# Shaping a helical minibinder against a transposase

The starting design is a 68-residue minibinder that lays two helices against a mostly helical surface of a transposase from Candidatus Magnetobacterium casensis. All structures and binding effects described here are computed predictions, not laboratory measurements.

Target sequence, possibly a single domain: MLLESISWLAGNIQRVLFPELEEILTDSITKKQKQLVTILEIVQIERHMWWVDSQCIGRKLKERYAIGRAFVAKVVYNYPTTSLLIESLKTMPNLRKICGFAKIQDIPSESTFSRAFAEYALHGIGDKVHEALIKEYLR

Starting binder: HRKKLSPEELEAKSKERKQAFDDIFARYKAKMKALKKPTPKDGEDILTQQGKEIVAVLNEMIEVAEAQ

This is the structural model for those sequences.
């Protein structure tokens, strides 16, 4: 049952999502960060980036996925600007690692974020997430 | 606050969530279609608004699941 799967995820977030996150997240993860991780696992925004998959490989691909997770973080934290999102990524190690940025140096420029977010809107990623949510989680 | 729900209540909430997602996507598809020559910022703003509504529904779903 979908509800049971989400309950299991909520109780097992560190162990399920990323074994490497469990190793990296050495301090207590906040309630908001747990919420973000759970939503990222449900939404799986990187699975809906077909145009990125066809254009990028390796480190660039991982960067584009991390920017996608950062967009979800911007929404979950209700950050009004990309600038505030970036400031938060730079000051909260758990947040950046949840998104997929291992180090502060891995965080791209504000203009890179802005261009990527516009791409997500252009490619209709919201429609794809909707289709997946209905199919996988809301029966 | 945190209440364990009967199977019937869980089913009712599941139906409400499905309807909420359908309503959200219908509204935001219509908003995107209504834009004439949108800027990249226009598209991002609509996606952000859509995302906030989706996240609100997901948060409710997670809270119900945690209570079970």

The binder's second helix makes most of the contacts, running from a salt bridge with target K74, past target F71, V75 and I42, to the target's N-terminal end. The first helix rests F21 and F25 near target H130.

## Around target A118 and H130

What happens when the binder receives K18W/P40F?

Predicted affinity decreases sharply. In the first helix, K18 only grazes target L138 and R139, whereas W18 lies against target I134. In the second, F40 leans on target A118, which proline hardly reaches. Farther along, binder I62 and E66 lose target I6 and A10, so the added bulk may shift how the binder sits.

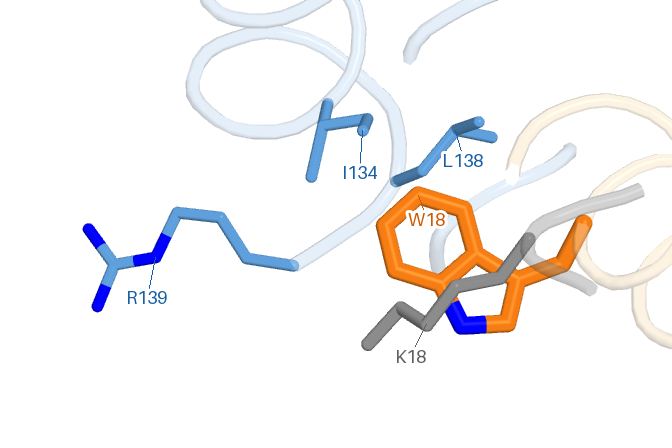
K18W near target I134, L138 and R139, with the old side chain gray, the new one orange and target residues blue. Each close-up shows one of several predicted models, with close polar atoms joined by dashes; the text goes by what most predictions agree on, which may be fewer bonds.

How does P40K/L47F compare with the starting design?

It ranks worse. K40 rests on target A118, while F47 keeps leucine's contacts with target F71, Y120, A121 and I125 and adds G126. Binder I62 again leaves target I6. The ring may crowd its pocket, or the positive charge may be unwelcome.

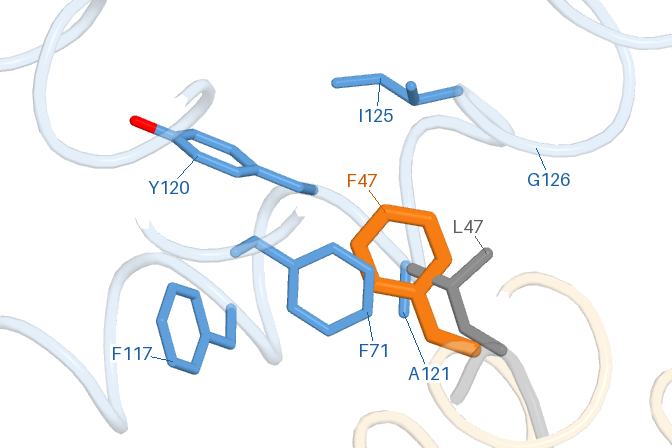
L47F among target F71, F117, Y120, A121, I125 and G126.

What does F25Y/G51F do?

The pair is predicted to be beneficial and is carried forward. Y25 keeps phenylalanine's contacts with target D127 and H130, reaches I134 and hydrogen-bonds to E131. Midway along the second helix, G51 scarcely meets target V75, but F51 nestles against target I45, F71, V75 and V129. Filling this hydrophobic hollow plausibly helps, though neither substitution is tested alone.

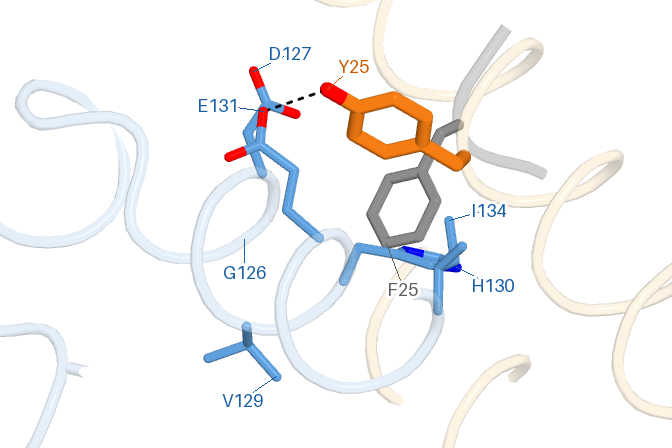
F25Y beside target G126, D127, V129, H130, E131 and I134.

How does this design respond to Y25S/K29W?

Predicted affinity decreases. S25 hydrogen-bonds to target D127 and still touches H130, but gives up E131 and I134. W29 also bonds to target D127, which K29 only brushes. Binder I24, Q50 and I54 all lose their hold on target H130, suggesting that the new bonds cannot make up for looser packing there.

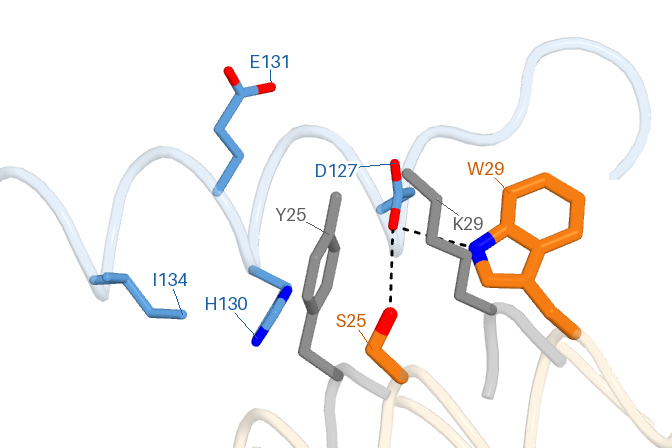
Y25S/K29W with target D127, H130, E131 and I134.

What follows from F21Y/I62M?

This mutant ranks worse than the best design so far. Y21 stays on target H130 and L133 and adds a bond to the H130 backbone, but trades Y137 for I134 and L138. Near the end of the second helix, M62 keeps target T38 and I39 and loses I42. The lost packing may outweigh the gains.

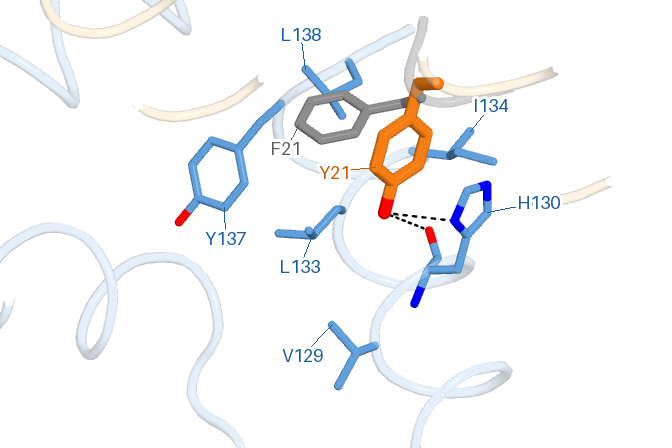
F21Y near target V129, H130, L133, I134, Y137 and L138.

What is the effect of G43L/Q50Y in the second helix?

Predicted affinity increases, and both substitutions stay. Glycine makes only faint contact with target A121, whereas L43 covers target A118 and L122. Q50 already meets target G126 and H130; Y50 hydrogen-bonds to the backbone of both and lies against G126 and V129. Either substitution could help by burying more nonpolar surface.

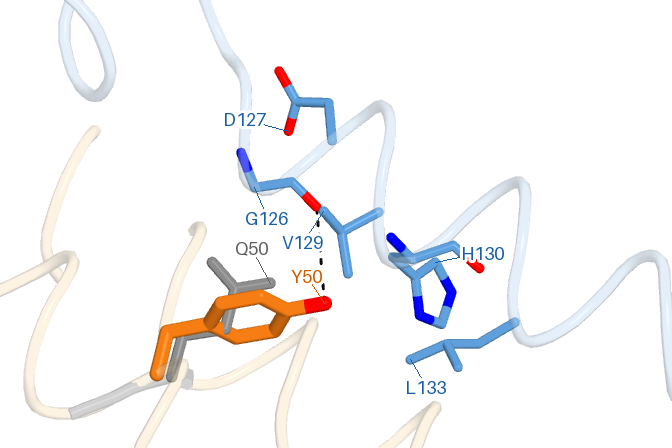
Q50Y against target G126, D127, V129, H130 and L133.

How does P40D/E60D fare?

It ranks better and becomes the best design so far. D40 sits against target A118 more closely than proline, and binder I62 gains contact with target I42. Position 60 has no lasting target contact with either side chain. A negative charge at 40 might suit nearby target R115, but no salt bridge appears, and the cause remains uncertain.

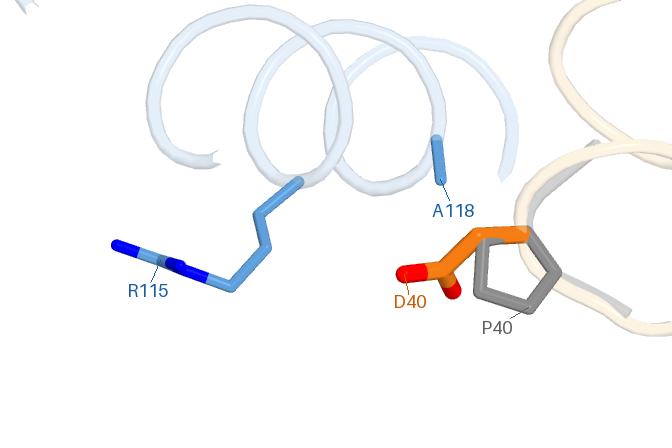
P40D beside target R115 and A118.

## Along the second helix

What comes of L10F/I62Q?

The pair is predicted to be deleterious. In the first helix, F10 reaches target L3 and E4, where L10 now has no stable partner. Q62 retains target T38 but loses I42. Methionine loses the same contact, which suggests that branched, nonpolar isoleucine fits this spot better than longer, flexible side chains.

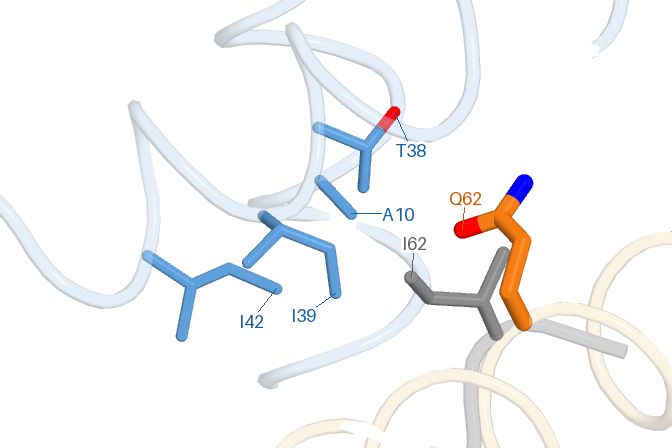
I62Q near target A10, T38, I39 and I42.

Where does L47W/V64H rank?

It ranks worse. W47 touches the same target residues as leucine, F71, Y120, A121 and I125, while H64 merely skims target L3 where valine has no regular contact. Binder L43 loses target A121, and binder Y50 loses target V129 and its bond to the H130 backbone. As with phenylalanine, a ring at 47 may be too bulky.

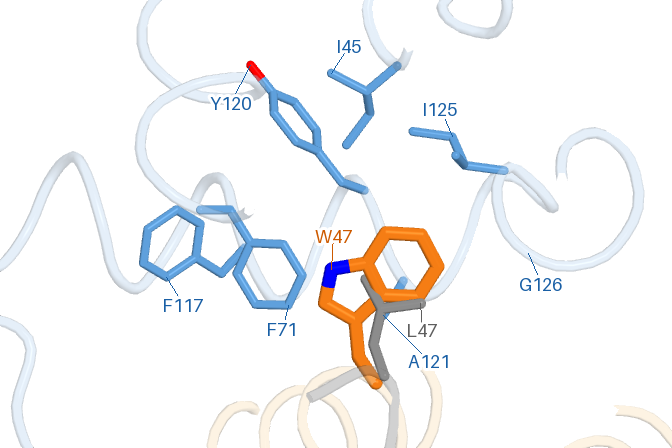
L47W among target I45, F71, F117, Y120, A121, I125 and G126.

What does E44Y/F51N change?

Predicted affinity decreases. Y44 keeps target F117 and adds F71, but replaces the salt bridge to K74 with a hydrogen bond. N51 bonds to the backbone of target F71 and still touches F71 and V75, yet loses V43, I45 and V72. A small polar amide is probably a poor match for that greasy pocket, and the lost charge pair may also matter.

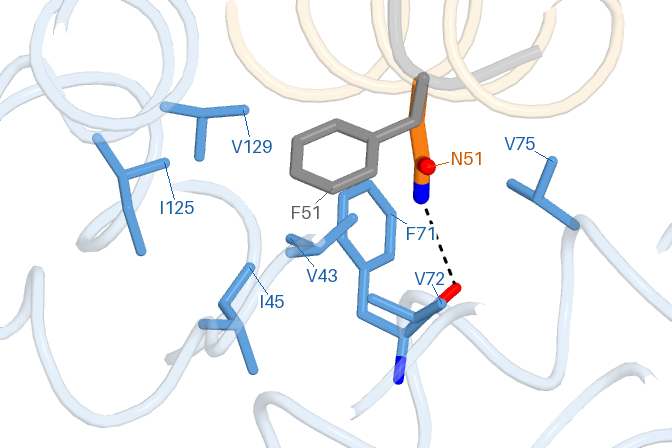
F51N with target V43, I45, F71, V72, V75, I125 and V129.

## Target Y137 and the central groove

What is the result of F21I/Y50A?

The mutant is predicted to be deleterious. I21 meets target I134 and L138 in place of phenylalanine's L133 and Y137. A50 has no persistent target contact, so tyrosine's backbone bonds and packing vanish. Binder K29 also loses its salt bridge to target D127. Removing either ring could account for the decline.

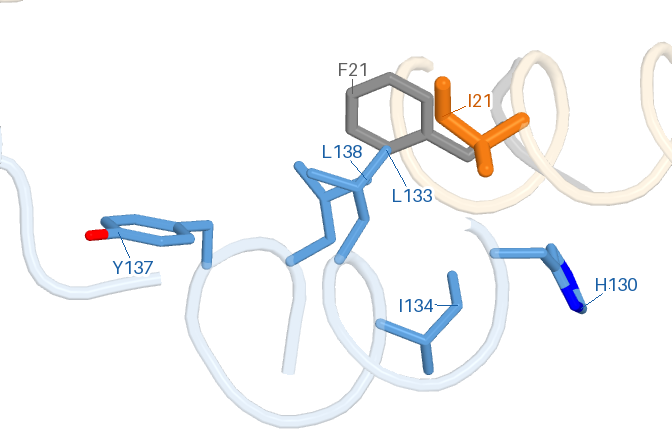
F21I near target H130, L133, I134, Y137 and L138.

How does S14K/M61L compare?

It is predicted to be neutral and is not kept. K14 settles on target Y137, which serine only grazes. L61 rests against target L2, L3 and I6, replacing methionine's glancing contacts with L3, I42 and Y137. Closer contact at this edge seems to bring little net benefit.

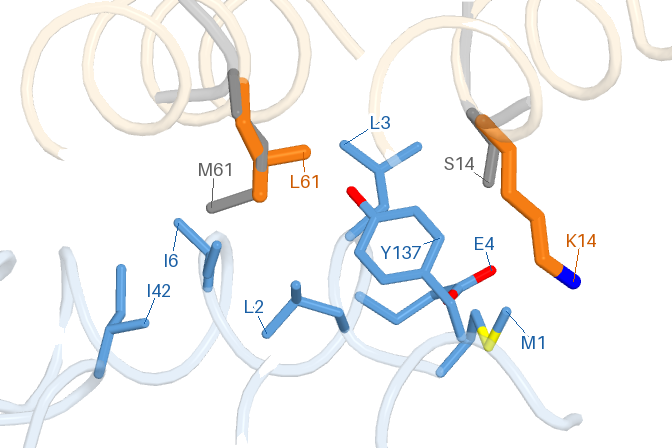
S14K/M61L with target M1, L2, L3, E4, I6, I42 and Y137.

What happens with F51S/N59D?

Predicted affinity decreases greatly, and the binder can no longer be placed reliably, so its new contacts are unknown. The substitutions remove the ring that lies on target V43, I45, F71, V72 and V75, and the amide that bonds to target Q35. An emptied pocket would fit the asparagine result at 51, although the new charge at 59 may contribute.

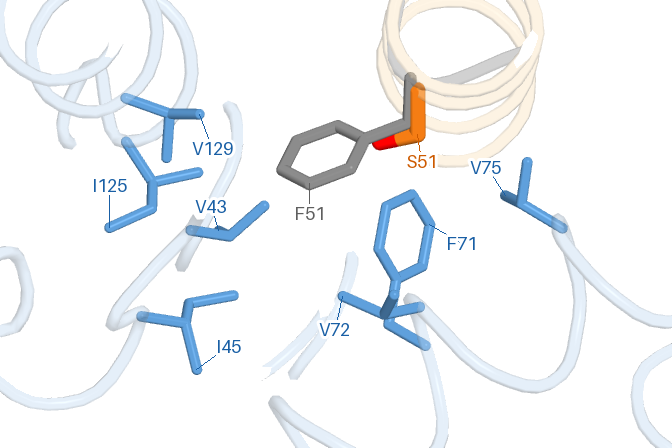
F51S with target V43, I45, F71, V72, V75, I125 and V129.

What does R17H/V55F bring?

The ranking is about the same, so the best design so far stands. H17 gives up arginine's hydrogen bond to target Y137. F55 adds target V43 and V72 to valine's I39, V75 and V76, but binder L43 and Y50 shed some contacts. The gains and losses may cancel.

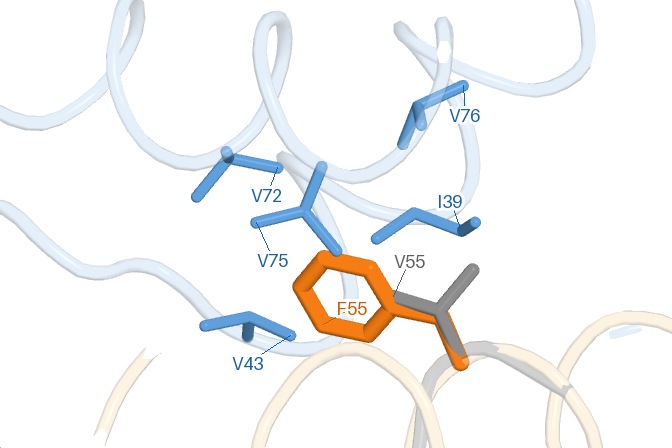
V55F among target I39, V43, V72, V75 and V76.

How does the design take F21L/I54Y?

The pair is predicted to be neutral and is left behind. L21 loses the ring's packing on target L133 and Y137, while Y54 keeps isoleucine's contact with L133 and adds a hydrogen bond to H130. Binder Y50 loses its own bond to that histidine's backbone. One aromatic ring may be compensating for the removal of another.

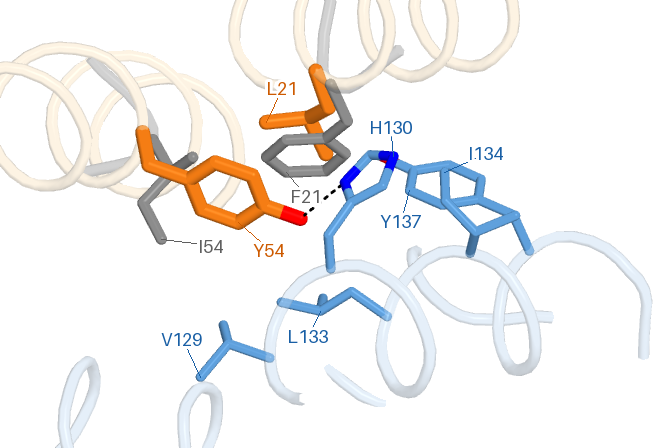
F21L/I54Y beside target V129, H130, L133, I134 and Y137.

## Target K74 and the binder's tail

What is the effect of E44F/Q68W?

This mutant ranks far worse. F44 lies against target K74 and F117 but cannot form glutamate's salt bridge. At the binder's C-terminus, neither Q68 nor W68 holds on to the target. Together with the tyrosine result at 44, this points toward the lost charge pair, though neither mutant isolates it.

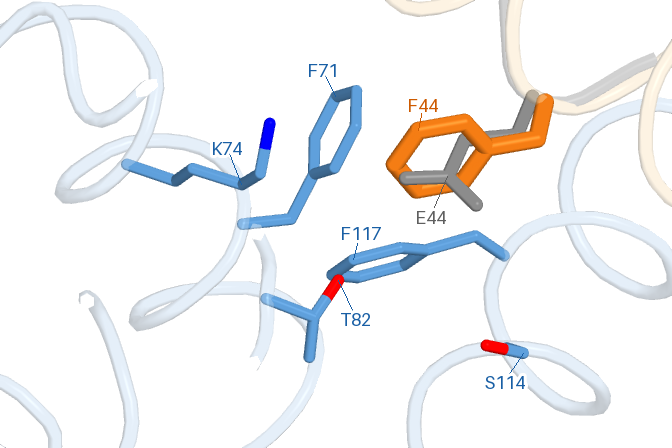
E44F near target F71, K74, T82, S114 and F117.

## The whole interface

The best design overall carries F25Y/P40D/G43L/Q50Y/G51F/E60D. It ranks far better than the start, and its interface is predicted with confidence.

Its sequence: HRKKLSPEELEAKSKERKQAFDDIYARYKAKMKALKKPTDKDLEDILTQYFKEIVAVLNDMIEVAEAQ

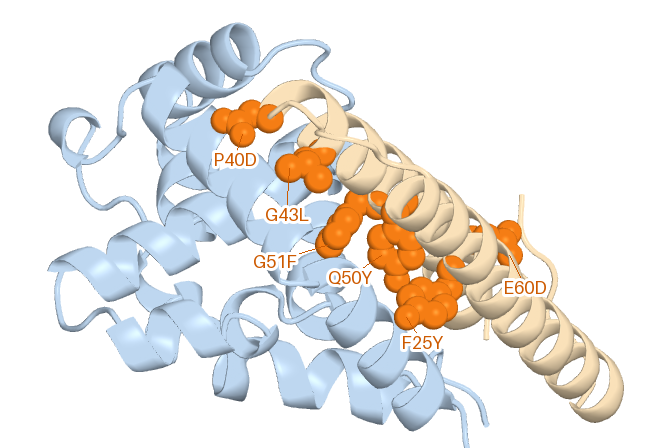
The final complex, with the target pale blue, the binder pale orange and side chains that differ from the start as orange spheres.

The predictions favor a hydrophobic stripe along the binder's second helix: phenylalanine at 51 in the pocket around target F71 and V75, leucines at 43, 47 and 58, a nonpolar residue at 55 and isoleucine at 62. Around target G126 to H130, they favor binder tyrosines at 25 and 50, which combine packing with hydrogen bonds, with binder F21 alongside. Polar contacts border the stripe, with binder E44 paired to target K74 and binder N59 to target Q35, and aspartate may suit position 40.

Because the substitutions come in pairs, these individual preferences are inferences. The predictions argue against small polar residues at 51, aromatic rings at 44 or 47, long flexible side chains at 62, and trimming the tyrosines at 25 or 50. Extra bulk at peripheral positions such as 10, 18, 64 and 68 brings no predicted gain in the combinations tried.